User: A tryptophan on a strand of this target marks a site where nonpolar side chains lie beside acidic ones. The target is a DUF4255 domain-containing protein from Streptomyces, paired with a 66-residue minibinder.

Target sequence: MTATGTPFDVSAVLAAVDDLLGMSVPSSGPTAWEPGQAEGWSASHGDGFRLRLLWKSRAYTEVPGSERDAAREEAAEYLAALKETLDERWGEHRVVGMGAFARGEVDEESVPPLFDELRTFALYEDLLVWGPVGSDHGPRWVAVTVGQCDEGAPHLMVAGVSAVPIEELPGG

Starting binder: SMLDVLKDFIVRVARKNGIDPEKVKEDIKDLDVDQLKSYLMSLPVKEPETYVTRFDQLVNFFGPNN

Structure prediction before any mutation:
Amino acid sequence: MTATGTPFDVSAVLAAVDDLLGMSVPSSGPTAWEPGQAEGWSASHGDGFRLRLLWKSRAYTEVPGSERDAAREEAAEYLAALKETLDERWGEHRVVGMGAFARGEVDEESVPPLFDELRTFALYEDLLVWGPVGSDHGPRWVAVTVGQCDEGAPHLMVAGVSAVPIEELPGG
Amino acid sequence: SMLDVLKDFIVRVARKNGIDPEKVKEDIKDLDVDQLKSYLMSLPVKEPETYVTRFDQLVNFFGPNN
């Protein structure tokens, strides 16, 4: 199996978001990664949240800068396509900034577990947030973002669901 | 970078276990992936192998063959 990345399929991604909303969210306990991923990560769950990989690009090590720029634009276009559909379903999203995490200027005692897990994967780009959204398990807040830990790394698009509102932490 | 992700992971492991995160940041600032793994395994924490497993999963997730 080569790690060439997967094609972005907005319908499959939307189905993954629906599946995520259909799942219960743990009410306590430490963050755990989903079983069956011996070589890596595909999903996490923990106190009040679930986080799931929606799409992962190929890596961009040892490629021209123009190719990396095009990949960044492509990832942004994929996020925009998902955003447009979710906006039509749930109303206009809110933007939640992650600047305080990127600068390391957070009160570690007050970091929500979802944000701590986003930080594990260096997902410091803005979150697009909807909520409350109805589910079989009560109201949920949904976050979607795309990020990259450096220019040579894969782009990651993830969805998170939270049992509590997703709010920007103090400090921006 | 993957290296920054791994360093941040180690600092957060240290913080959760009562180890001075600023000392750890200094200790690891110039280490490569293999050296970071050895450092993590050497931390005075309960069951460091559990954290090393997660470290390896991060390397695999962000590596060129993922």

How do they meet?

Advisor: That tryptophan, the target's Trp33, touches Arg54, Gln57 and Leu58 on binder helix 4. Basic residues on binder helix 1 face the target's Glu108 and Asp116. Every structure and binding outcome here comes from computation, not experiment.

User: What does the first round, Gln57Ile/Leu58Glu, do to the binder?

Advisor: It is predicted to diminish binding greatly, so the start remains the running best. Both original residues lie against the target's Trp33, and Leu58 also meets its Phe121. The variant has no reliable placement. Burying a charge between aromatic rings is a plausible cause, though neither swap is tested alone.

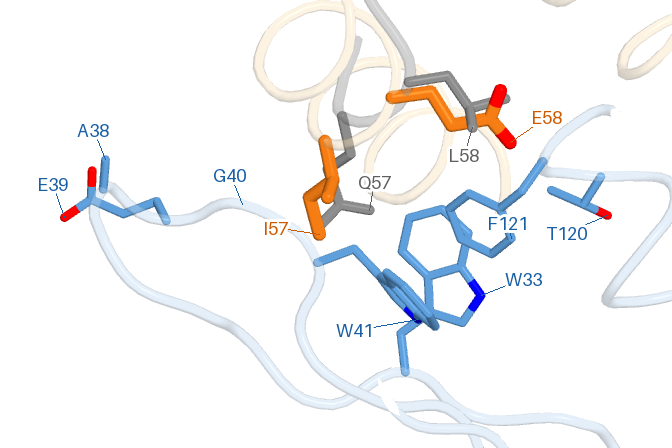
Gln57Ile/Leu58Glu near target Trp33 and Phe121, with old side chains gray, new ones orange and target residues blue. Each close-up shows one of several predicted models, with close polar atoms joined by dashes; some don't hold up in repeat predictions, and the text doesn't count them.

User: What about Arg12Lys/Phe61Asn?

Advisor: Predicted affinity increases, and both swaps carry forward. Lys12 keeps arginine's salt bridge to target Asp116 and hydrogen bond to Thr120, adds a bridge to Glu117, and avoids the like charge of Arg119. Asn61 gives up phenylalanine's broad nonpolar contact but hydrogen-bonds to the backbone of target Trp41. Either swap could account for the gain.

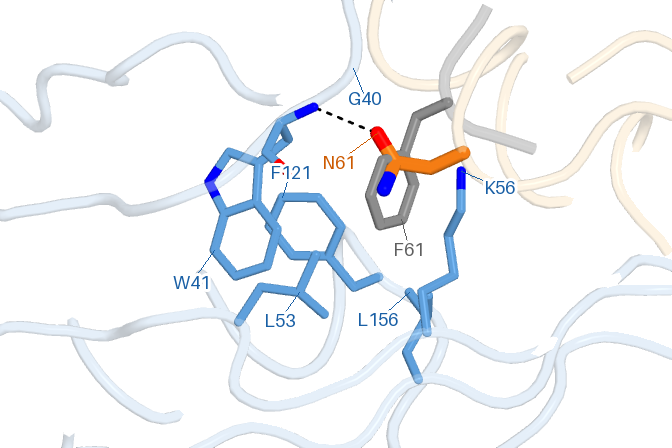
Phe61Asn beside target Gly40, Trp41 and Phe121.

User: And Val5Gln/Lys12Asn?

Advisor: The modelled interaction is about as strong as before, so neither is kept. Gln5 trades valine's contact with target Cys149 for Ala122 and a hydrogen bond to Tyr124. Asn12 hydrogen-bonds to target Asp116 but loses the salt bridges, and binder Phe62 leaves target Leu156. Gains and losses may cancel.

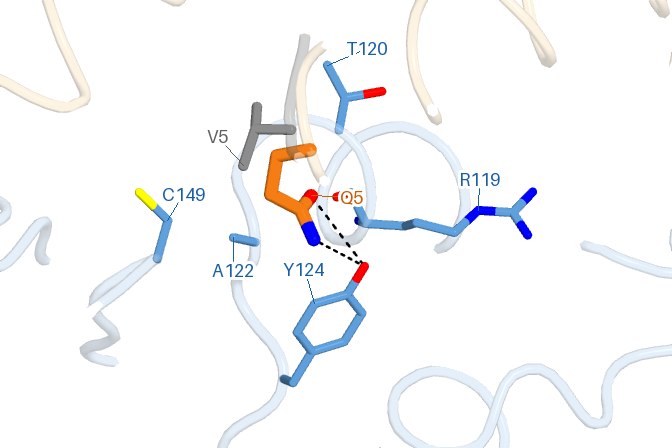
Val5Gln near target Ala122, Tyr124 and Cys149.

User: How does Arg15Trp/Asn61Glu fare?

Advisor: Predicted affinity decreases sharply, and no dependable complex emerges. Tryptophan cannot reproduce Arg15's salt bridge with target Glu108. Glutamate puts a charge where Asn61 meets target Gly40 and Trp41. Both swaps make the binder more negative, which probably suits this acidic site poorly.

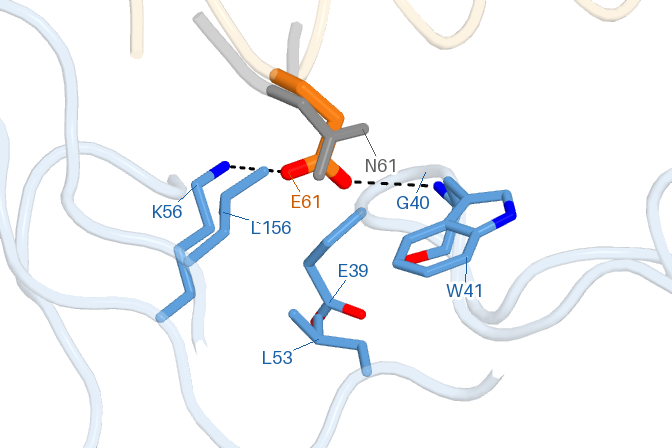
Asn61Glu near target Glu39, Gly40 and Trp41.

User: What happens with Lys12Tyr alone?

Advisor: The modelled interaction gets much weaker, with the binder's position uncertain. Lysine's charged tip pairs with the target's Asp116 and Glu117, which tyrosine cannot do. Since neutral asparagine is tolerated here alongside Val5Gln, the ring's bulk may matter as well as the lost charge.

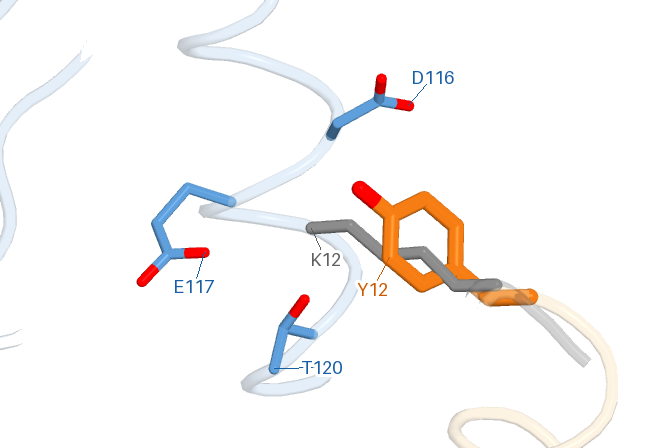
Lys12Tyr facing target Asp116, Glu117 and Thr120.

User: And Asn60Gly?

Advisor: This swap is predicted to diminish binding severely, leaving no trustworthy arrangement. Asn60 rests against target Glu39 and hydrogen-bonds to its backbone. Glycine removes the side chain, and its flexibility may also loosen binder helix 4.

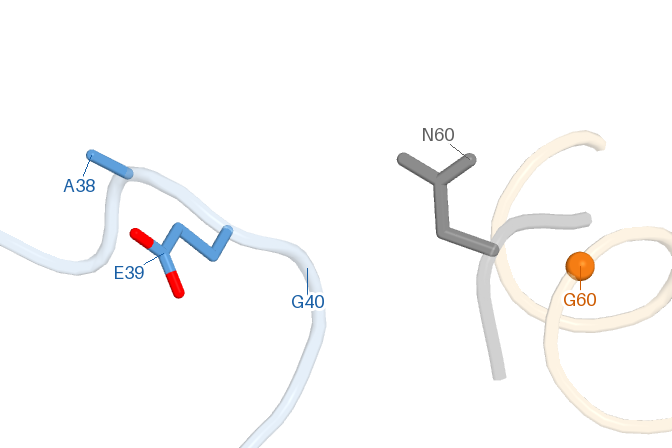
Asn60Gly beside target Ala38, Glu39 and Gly40.

User: What comes of Arg54Gln/Asn61Tyr?

Advisor: A large decrease in predicted affinity. Gln54 still touches target Trp33 but loses arginine's hydrogen bond to the Thr31 backbone. Tyr61 reaches target Leu53, Lys56 and Leu156, giving up the bond to the Trp41 backbone. Binder Gln57 also loses its bond to target Gly40, and Asn60 its close fit against Glu39. The added contacts apparently fail to repay these losses.

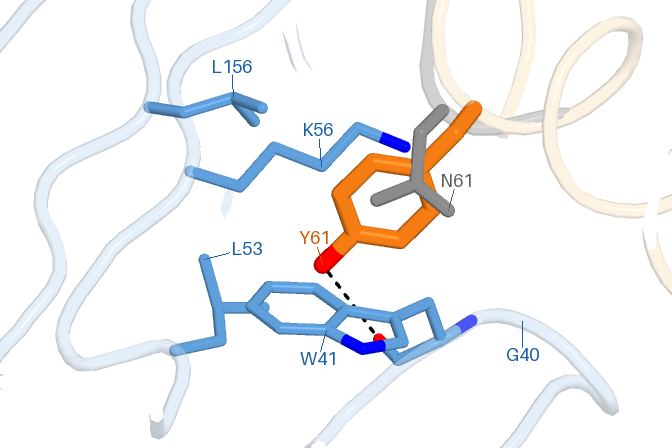
Asn61Tyr among target Trp41, Leu53, Lys56 and Leu156.

User: How about Gln57Met?

Advisor: It is predicted to boost binding and joins the running best. Glutamine touches target Trp33 and Gly40, hydrogen-bonding to the latter's backbone. Methionine forfeits that bond but keeps both neighbours and adds Pro35 and Trp41. Its flexible, nonpolar chain seems to fit these rings well enough to outweigh both the bond and binder Leu58's lost contact with target Thr120.

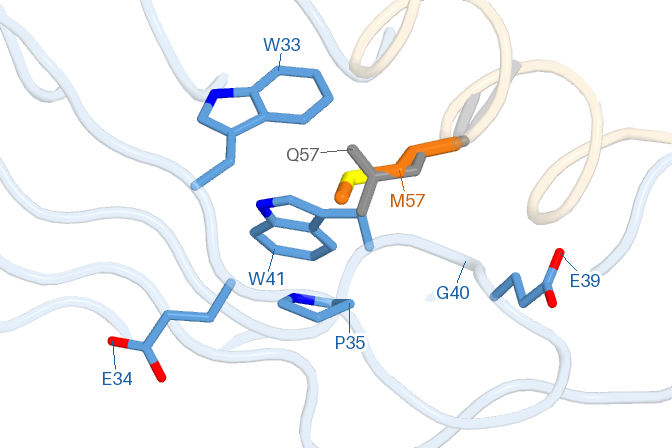
Gln57Met among target Trp33, Pro35, Gly40 and Trp41.

User: What does Leu58Ala/Pro64Ile do?

Advisor: The modelled interaction becomes far weaker, without a credible bound structure. Alanine is probably too short to fill leucine's place against target Trp33 and Phe121. Binder Pro64 only grazes the target, though replacing it could alter its loop, so the cause is not isolated.

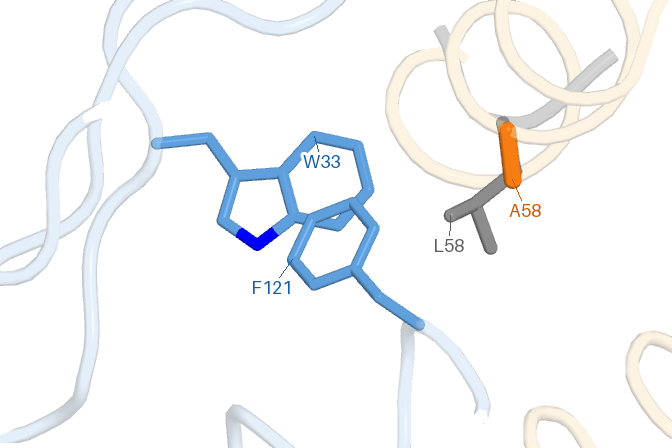
Leu58Ala beside target Trp33 and Phe121.

User: And the round with Val5Asn/Leu58Asn?

Advisor: Predicted affinity decreases steeply, and the binder cannot be placed reliably. Polar amides replace valine against target Cys149 and leucine against Trp33 and Phe121. Shedding their water there is likely costly. Position 5 accepts glutamine in another pairing, which casts more suspicion on position 58.

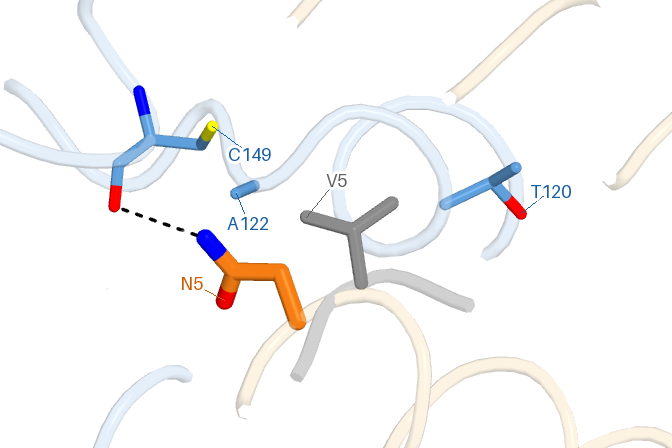
Val5Asn near target Thr120, Ala122 and Cys149.

User: What about Met57Asn?

Advisor: It is predicted to diminish binding drastically, and the model settles on no clear complex. Methionine spans the target's Trp33, Pro35, Gly40 and Trp41. Asparagine is polar and shorter than either methionine or glutamine, so it presumably cannot cover that surface.

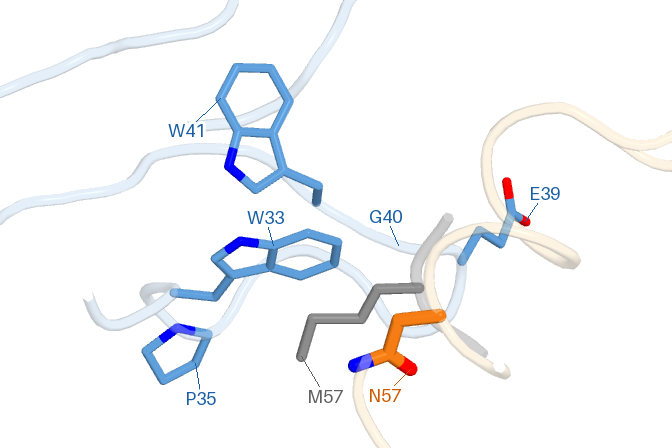
Met57Asn near target Trp33, Pro35 and Trp41.

User: How does Met57Gln/Asn60Phe compare with the running best?

Advisor: The modelled interaction gets much weaker. Gln57 regains its bond to target Gly40 but loses Pro35 and Trp41. Phe60 lies against target Glu39 and Gly40 without asparagine's hydrogen bond. Undoing the methionine likely explains part of the drop, and the missing bond may add to it.

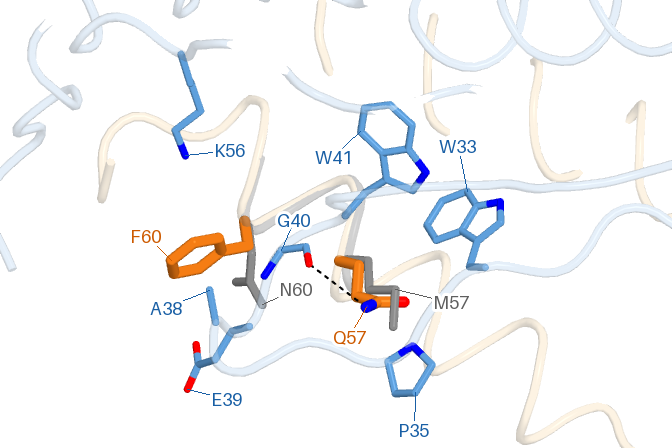
Met57Gln/Asn60Phe near target Trp33, Glu39, Gly40 and Trp41.

User: And Phe9Leu/Phe62Trp?

Advisor: Predicted affinity decreases greatly. Leu9 loses phenylalanine's contact with target Trp33. Trp62 keeps target Cys149 but exchanges Phe121 and Leu156 for Ala153 and Pro154, suggesting that the larger ring does not fit the same space. Binder Arg15 also loses its salt bridge to target Glu108.

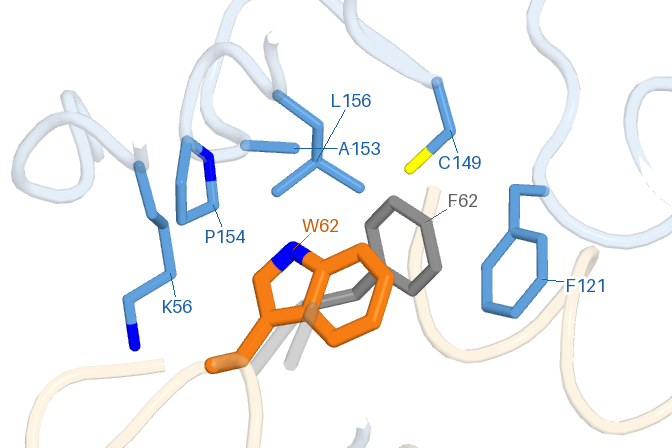
Phe62Trp among target Phe121, Cys149, Pro154 and Leu156.

User: What does Asn65Met change?

Advisor: Predicted affinity holds roughly level, so the running best stands. Asn65, in the binder's tail, has no lasting partner, whereas methionine touches target Met1 and Ala3. Contacts between chain ends may be too mobile to add much.

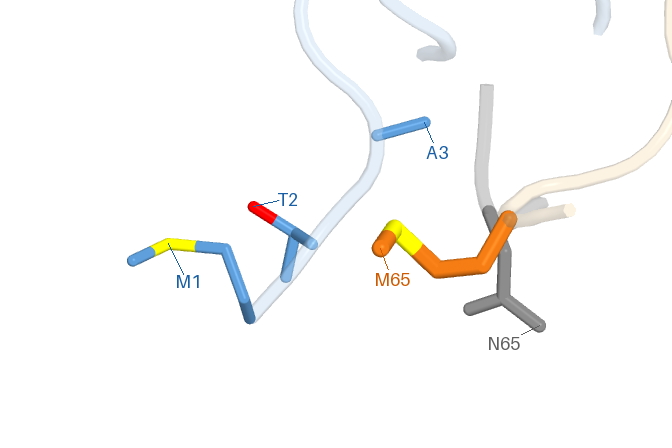
Asn65Met beside target Met1, Thr2 and Ala3.

User: And Asn65Asp/Asn66Gln?

Advisor: The modelled interaction is essentially unchanged, and neither swap stays. Asp65 gains a faint contact with target Arg58 and Ala59, while Gln66 loses asparagine's light touch on the target's N-terminus and Lys56. Both positions appear peripheral.

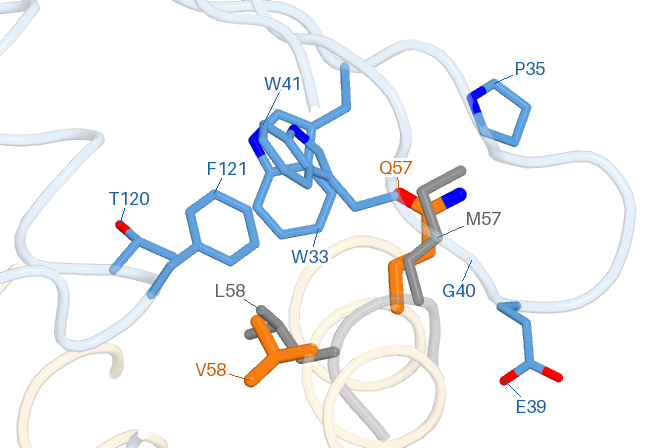
Met57Gln/Leu58Val near target Trp33, Trp41 and Phe121.

User: Before that tail pair comes the round with Met57Gln/Leu58Val, on the same running best. What does it do?

Advisor: It is predicted to diminish binding heavily, with no convincing bound arrangement. It removes methionine's nonpolar reach to target Pro35 and Trp41 and shortens the side chain facing Trp33 and Phe121. Valine also suits helices less than leucine does. The contrast with Asn65Asp/Asn66Gln suggests that modest chemical changes matter far more in binder helix 4 than at the tail's end.

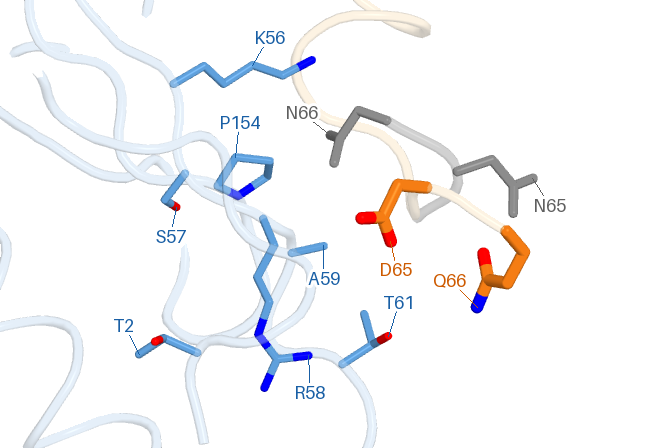
Asn65Asp/Asn66Gln near target Lys56, Arg58 and Ala59.

User: What about Tyr51Gln/Asn61Leu?

Advisor: The modelled interaction gets stronger, and both swaps carry forward. Leu61 gives up asparagine's bond to the target Trp41 backbone but nestles among Trp41, Phe121 and Leu156, with a backbone hydrogen bond to Lys56. Neither residue at binder position 51 steadily touches the target, so leucine's nonpolar fit is the likelier cause, though it is not tested alone.

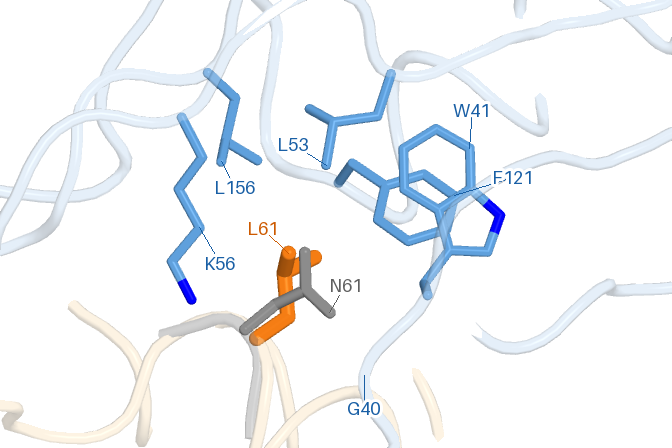
Asn61Leu among target Trp41, Lys56, Phe121 and Leu156.

User: And Asp8Ala/Phe9Leu?

Advisor: Predicted affinity decreases, so the pair is dropped. Position 8 shifts from brushing target Tyr124 to brushing Thr120, and position 9 skims Trp33 and Thr120 either way. These faint contacts explain little, but binder Phe62 loses target Phe121, suggesting an indirect effect.

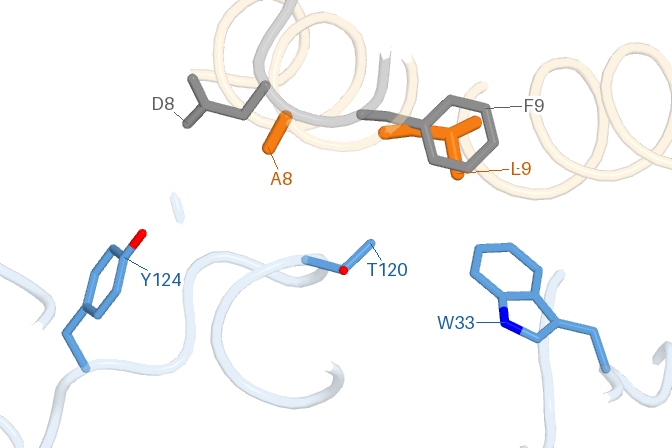
Asp8Ala/Phe9Leu near target Trp33, Thr120 and Tyr124.

User: Which design is best overall?

Advisor: The one carrying Arg12Lys/Tyr51Gln/Gln57Met/Phe61Leu relative to the start. Its predicted affinity is far higher, and its interface is modelled with confidence.

Final binder: SMLDVLKDFIVKVARKNGIDPEKVKEDIKDLDVDQLKSYLMSLPVKEPETQVTRFDMLVNLFGPNN

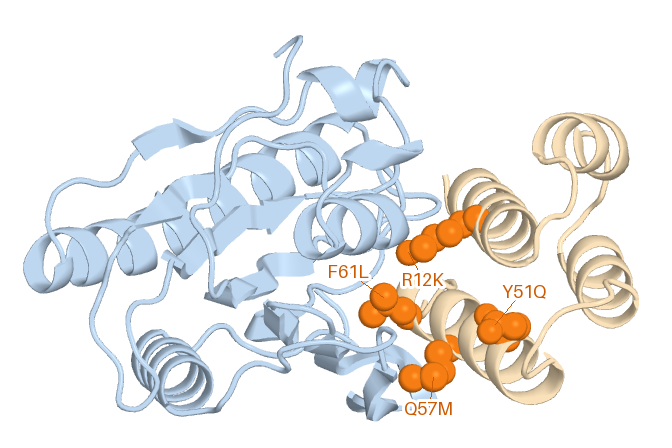
The whole final complex, with the target pale blue, the binder pale orange and side chains that differ from the start as orange spheres.

User: What does this target want from a binder?

Advisor: The predictions favor a nonpolar face on binder helix 4: flexible Met57 across target Trp33, Pro35 and Trp41, Leu58 against Trp33 and Phe121, and Leu61 and Phe62 against Phe121 and Leu156. At its edge, binder Asn60 and Arg54 supply hydrogen bonds to the target's backbone. On helix 1, they favor positive side chains, with Lys12, Arg15 and Lys16 meeting the target's acidic Glu108, Asp116 and Glu117.

Single swaps argue against tyrosine at binder position 12, polar amides at 57 and glycine at 60. Paired swaps argue, less directly, against small or polar residues at 58, glutamate or tyrosine at 61, tryptophan at 15 or 62, and leucine at 9. The swaps at 65 and 66 make little predicted difference.